# Side-chain swaps in a nanobody against KaiB

The target is the bacterial circadian clock protein KaiB.

Target sequence: MNHDFVRLRLYVAGDSPNSQQARKNLQAFCEKHLVGCHVLEIVDVLLSLEQALEDGILMTPALVILSASPLRTVIGTLSDPQVVLNALQLAGIER

Starting nanobody, numbered sequentially along the chain: QVQLVESGGGSVQAGGSLRLSCAASGNTDSIYAMGWFRQGPGKEREGVASIALSDDETYYTDSVKGRFTISQDNAKNTIYLQMNSLKPEDTAMYFCAGLVIQSKNSLYSILILYWGRGTQVTVSS

Folding the sequences together gives this model.
Amino acid sequence: MNHDFVRLRLYVAGDSPNSQQARKNLQAFCEKHLVGCHVLEIVDVLLSLEQALEDGILMTPALVILSASPLRTVIGTLSDPQVVLNALQLAGIER
Amino acid sequence: QVQLVESGGGSVQAGGSLRLSCAASGNTDSIYAMGWFRQGPGKEREGVASIALSDDETYYTDSVKGRFTISQDNAKNTIYLQMNSLKPEDTAMYFCAGLVIQSKNSLYSILILYWGRGTQVTVSS
């Protein structure tokens, strides 16, 4: 189990509608597909301008699969869970 | 569409204080966060402090915590950086930055970062 932990970061912009939708969708995704096997960090770009700039985030919401090498990013509300599943599969993370 | 003008820089001896101001003009309703960055001689630009304009939530880099305070005056579209207990290593050009967020569609928003021209802060030992 320690080798299978998925580290995820979701960049959001405050309470914007698409950011709120992505939070809901990602939480549901993690509860269904990654139970006990994930760490999720939410970064609000309104609070961390430097972190957003350093990470090259130009759009929100943005999900970064930190466990991937190279890093993989999914832009948008994450309403289709298959998009996230495909990104995890491409990163070599089986669930 | 957004202009940022810094002021308040200058020279001060170590241990002194300065207060920087950054006034925003133009399409200021679209600015969601503002902050301060600095660039010392021969160094990369680094973040110093930021503030979310809707709720005054703040962030500081570790090297300035307890010494610097960011604040805003929404009526004037202005943010401030109160810099106390200044050290020679705080010497830098200080830049104001403003984050504009534009909803592109229901799926995502685009982030645009606007910069001021900077104001020099020099701290002598």

All structures and binding outcomes here were predicted by a model, not measured.

## Y108H and S109M

The first design made two swaps in the nanobody's CDR3, Y108H and S109M, and was strongly disfavored by the calculation. Y108 had rested against KaiB's M59 and I75, while S109 had hydrogen-bonded to KaiB's N18 and paired backbones with T60. The variant had no reliable binding pose, and the two swaps' effects could not be separated. The starting nanobody remained the current lead.

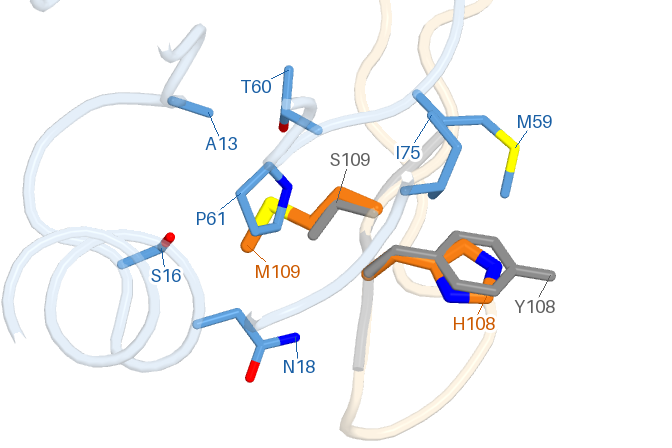
Y108H and S109M near KaiB's N18, M59, T60 and I75, with old side chains gray, new ones orange and target residues blue. The close-ups each come from a single predicted structure, whose polar contacts are dashed; the text goes by what most predictions agree on, which may be fewer bonds.

## L99M

L99M, also in CDR3, was heavily disfavored. The leucine had packed against KaiB's V45 and L49, and with methionine the model could not place the nanobody confidently. Both are hydrophobic, so leucine's compact, branched shape may have suited this patch better than a flexible chain.

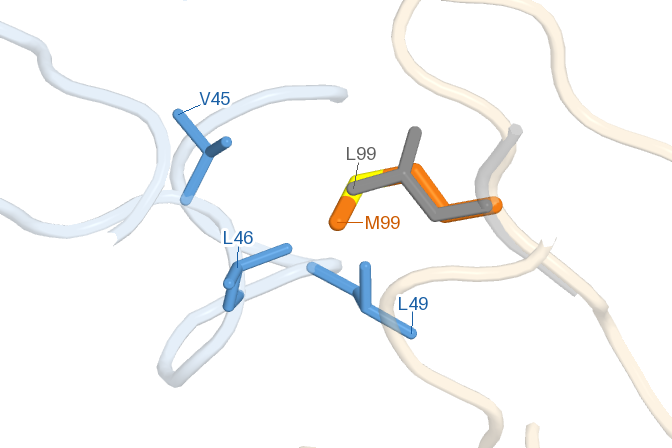
L99M, overlaid on the earlier pose, with KaiB's V45, L46 and L49.

## L111K

The calculation strongly disfavored L111K. In CDR3, L111 had nestled among KaiB's V45, I57, L58 and T60, with a backbone hydrogen bond to L58. Lysine gave no dependable pose, plausibly because burying a charge in such nonpolar surroundings is costly.

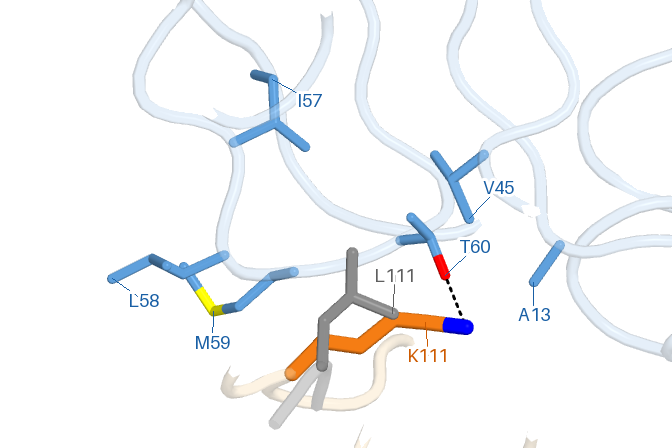
L111K among KaiB's V45, I57, L58 and T60.

## Y59L and L107I

Pairing Y59L in CDR2 with L107I in CDR3 was strongly disfavored. Y59 had only grazed KaiB's L47 and E50, whereas leucine packed against L47. I107 leaned on KaiB's G76 but lacked L107's backbone hydrogen bond to T77, and the bond from the nanobody's S109 to KaiB's N18 also disappeared. Isoleucine branches close to the backbone and may have disturbed the loop, though neither swap was tested alone.

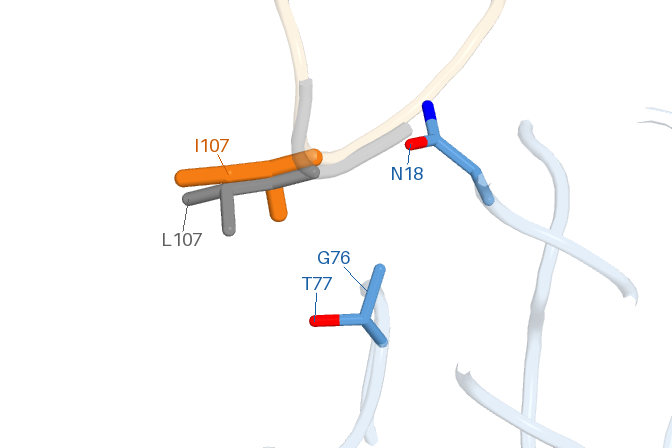
L107I with KaiB's N18, G76 and T77.

## S50G

S50G in CDR2 was disfavored by a wide margin. Serine had sat against KaiB's L49, and the glycine design yielded no trustworthy pose. That small contact hardly explains so large an effect, although glycine might also have loosened the local backbone.

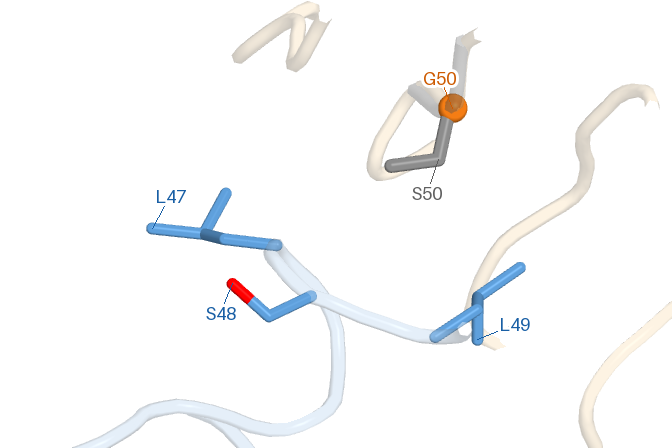
S50G, overlaid on the earlier pose, with KaiB's L47, S48 and L49.

## L107N and L111E

A design combining L107N and L111E was strongly disfavored. L107 had bonded through its backbone to KaiB's T77, and L111 had filled the site around V45, I57, L58 and T60. The new pose was too uncertain to read. Given the lysine result, a charge at 111 was a reasonable suspect, but this pair could not establish that.

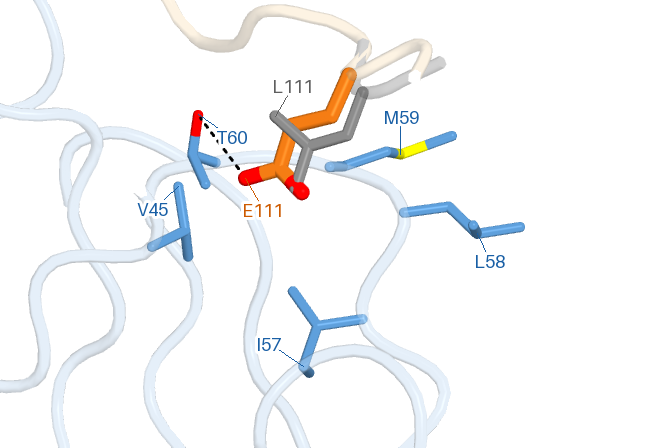
L111E among KaiB's V45, I57, L58 and T60.

## I110M

The calculation was essentially indifferent to I110M in CDR3. Isoleucine had just brushed KaiB's L58 and M59, while methionine settled against M59. The added contact brought no clear predicted benefit, so the starting nanobody stayed the current lead.

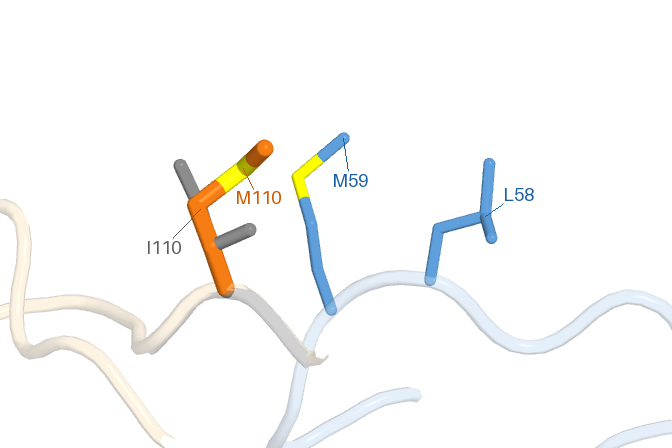
I110M beside KaiB's L58 and M59.

## S109Y

S109Y was heavily disfavored. Serine had hydrogen-bonded to KaiB's N18 while its backbone paired with T60, and tyrosine left no convincing pose. Although tyrosine also carries a hydroxyl, its ring was probably too bulky for a position held so close to the target.

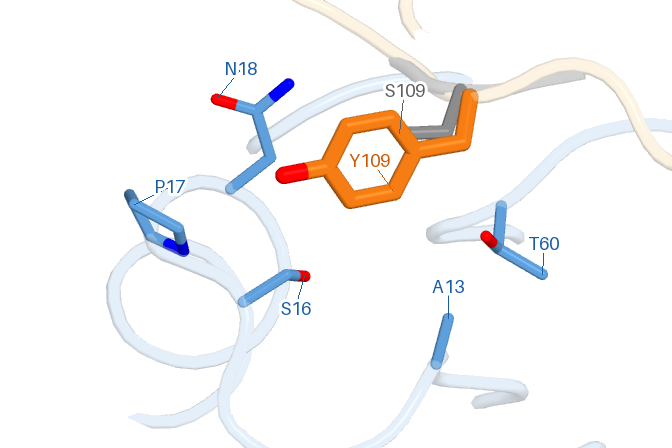
S109Y near KaiB's S16, P17, N18 and T60.

## I51L and L111H

The calculation came down strongly against I51L with L111H. I51, in CDR2, had made no consistent contact with KaiB, whereas L111 had lain against the target's V45, I57, L58 and T60. No reliable pose emerged. A polar ring in that hydrophobic site seemed the likelier cause, but an indirect effect of I51L could not be excluded.

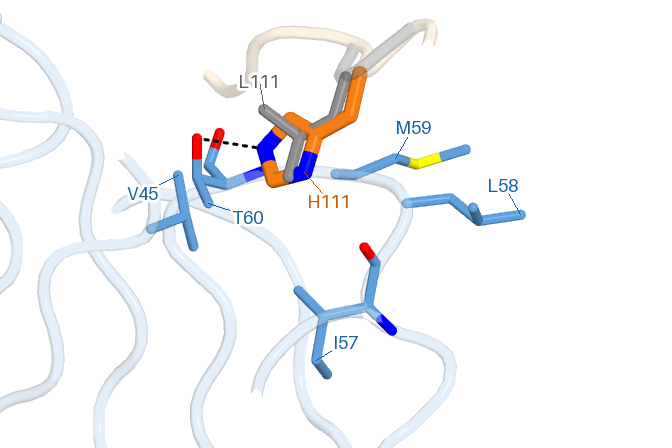
L111H among KaiB's V45, I57, L58 and T60.

## Y108S

Y108S was strongly disfavored. Tyrosine's ring had covered KaiB's M59 and I75, and with serine the model found no pose it could trust. The swap kept a hydroxyl but removed the ring, suggesting that the broad nonpolar face was what mattered.

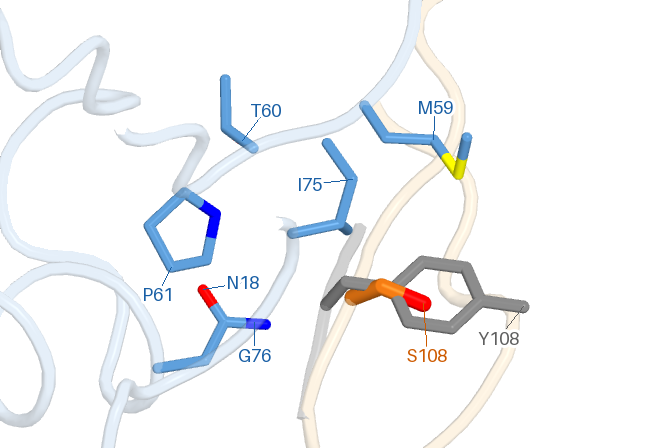
Y108S, overlaid on the earlier pose, with KaiB's M59, P61 and I75.

## Y32K and I101L

Y32K in CDR1 together with I101L in CDR3 was favored by the calculation. Y32 had only skimmed KaiB's L46, but lysine packed against it, presumably using the hydrocarbon part of its side chain. Residue 101 shifted its contact from KaiB's L46 to A13, and the nanobody's L99 now reached L46 too. This repacking may explain the gain, though neither swap can be credited alone. Both were carried forward in the new current lead.

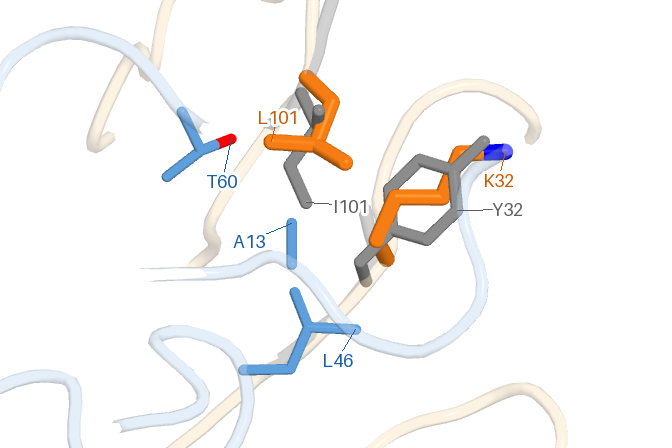
Y32K and I101L with KaiB's A13, L46 and T60.

## A33R and A52V

A33R in CDR1 plus A52V in CDR2 was disfavored relative to the current lead. A33 had packed against KaiB's L46, while arginine lay against both L46 and L47 and hydrogen-bonded to their backbones. Valine, like the alanine before it, scarcely reached those residues.

Meanwhile, the nanobody's K32 lost contact with KaiB's L46, G47 lost its backbone bond to KaiB's E50, and S50 lost a bond to the backbone of KaiB's L47. The larger side chains may have made room for themselves at their neighbors' expense.

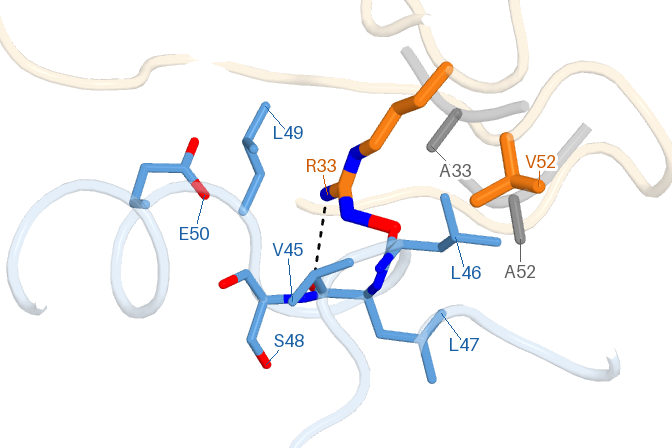
A33R and A52V beside KaiB's L46, L47, L49 and E50.

## S109N

S109N was neither favored nor disfavored, and was not kept. Asparagine preserved the backbone pairing with KaiB's T60 but lost the bond to N18, and the nanobody's L107 lost its backbone bond to KaiB's T77. Those bonds were apparently dispensable here. Considering the tyrosine result, modest size probably mattered more at 109 than reaching N18.

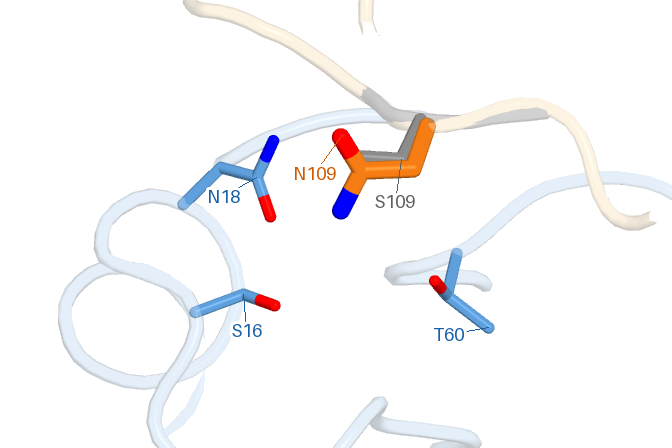
S109N near KaiB's S16, N18 and T60.

## I110V

I110V made no real difference to the calculation. Like isoleucine, valine made only glancing contact with KaiB's L58 and M59. As methionine had also been neutral, this side chain seemed to contribute little, and the current lead kept I110.

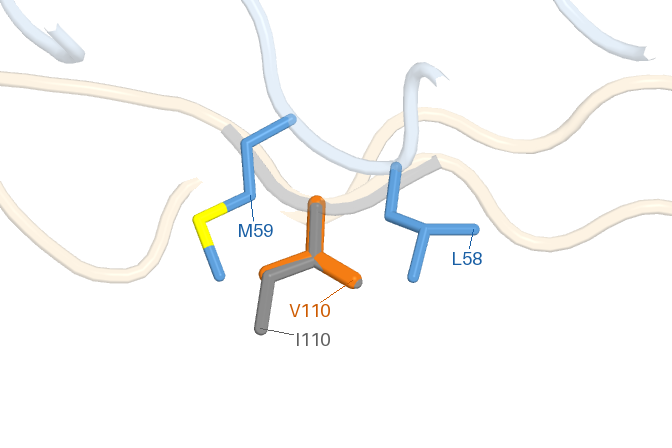
I110V beside KaiB's L58 and M59.

## Y108F

Y108F came out about level with the current lead and was not adopted. Phenylalanine covered KaiB's M59 and I75 as tyrosine had, and the nanobody's L111 picked up a contact with M59. Complementing the serine result, this suggested that the ring did the work and the hydroxyl was optional.

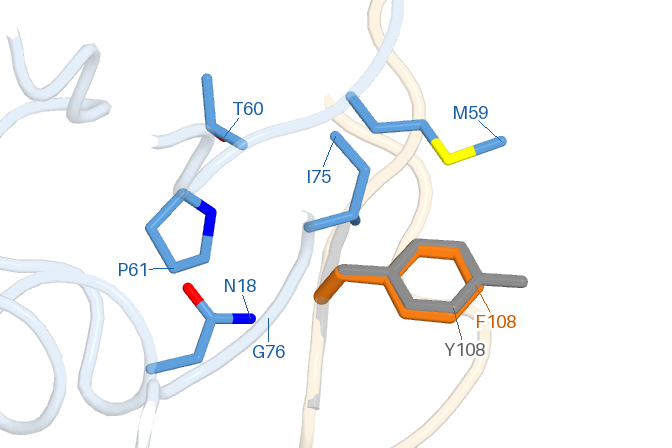
Y108F with KaiB's M59, P61 and I75.

## L107N

On its own, L107N was favored and joined the current lead. Asparagine retained leucine's backbone pairing with KaiB's T77, added hydrogen bonds to that residue's backbone and side chain, and packed against G76. An amide can both donate and accept hydrogen bonds, which likely suited this polar stretch of loop. The result also pointed to L111E as the problem in the earlier pair, although that design lacked K32 and L101.

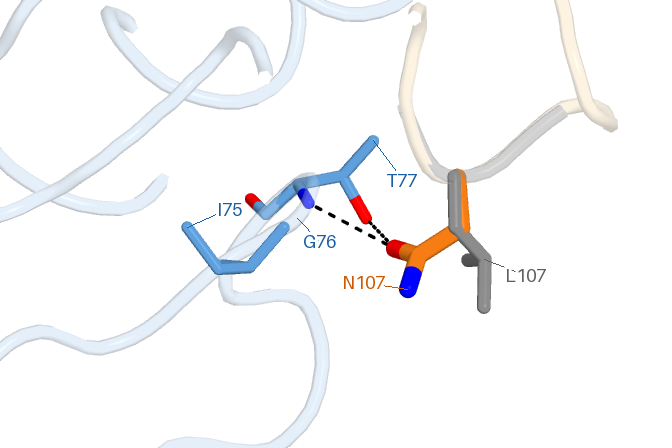
L107N next to KaiB's I75, G76 and T77.

## L113W

The calculation favored L113W in CDR3. Leucine had touched only KaiB's L53, whereas tryptophan spanned L49 and L53, and the nanobody's framework residue F37 gained a contact with L53. The large ring probably covered this hydrophobic helical surface more completely. The swap was carried into the current lead.

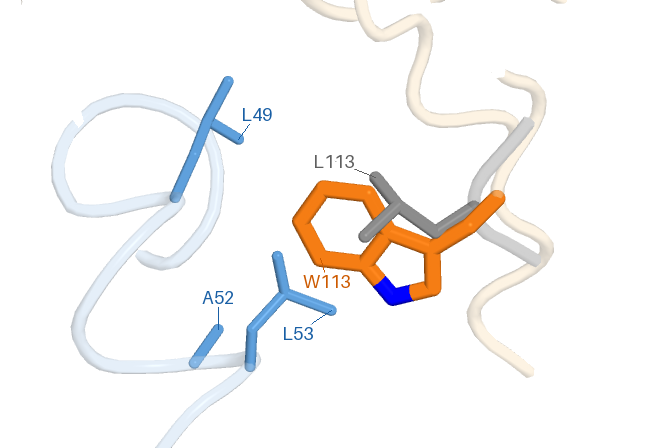
L113W against KaiB's L49, A52 and L53.

## L111S

L111S was disfavored. Serine kept the backbone bond and packing with KaiB's L58 but gave up leucine's contacts with V45, I57 and T60. Backbone pairing evidently could not make up for an underfilled hydrophobic site, so L111 stayed.

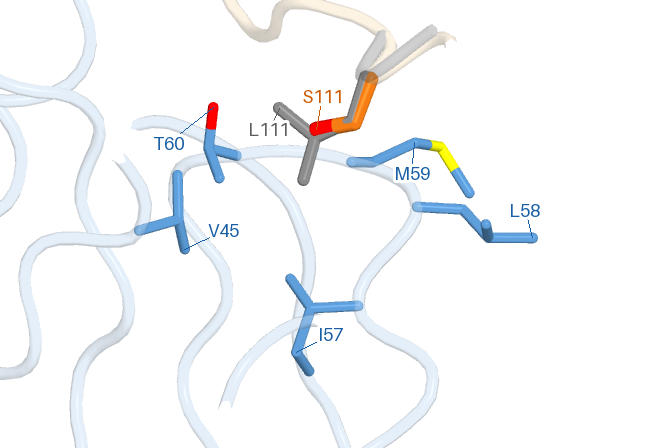
L111S among KaiB's V45, I57, L58 and T60.

## The resulting design

The best design carried Y32K, I101L, L107N and L113W. The calculation favored it strongly over the starting nanobody and modelled its interface with confidence.

Final sequence: QVQLVESGGGSVQAGGSLRLSCAASGNTDSIKAMGWFRQGPGKEREGVASIALSDDETYYTDSVKGRFTISQDNAKNTIYLQMNSLKPEDTAMYFCAGLVLQSKNSNYSILIWYWGRGTQVTVSS

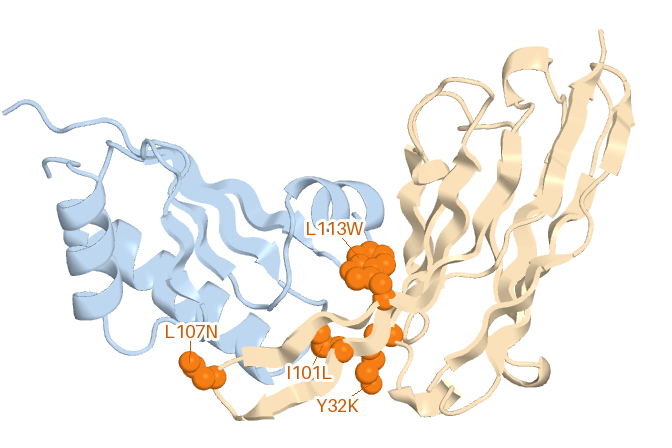
The final complex, with KaiB pale blue, the nanobody pale orange and side chains that differ from the start as orange spheres.

## What KaiB wants from a binder

The predictions favored a CDR3 that paired its backbone with KaiB through binder positions 107, 109 and 111, meeting the target's T77, T60 and L58 respectively. Along that stretch they preferred asparagine at 107, a hydrophobic aromatic ring at 108 over KaiB's M59 and I75, a small polar residue at 109, and leucine at 111 against KaiB's V45, I57 and L58. Position 110 tolerated each hydrophobic residue tried.

They also favored close packing over KaiB's V45, L46, L49 and L53. On the binder, that meant leucine at 99 and tryptophan at 113, alongside the framework's F37 and W115. K32 and L101 were favored as a pair, with A33 and S50 left in place.

The calculations argued against charged or polar residues at binder position 111, a bulky ring at 109, loss of the ring at 108, methionine at 99 and glycine at 50. The pairs A33R with A52V and Y59L with L107I were disfavored too, and both formed new contacts while breaking existing ones, so an added contact is best judged by what happens to the rest of the interface.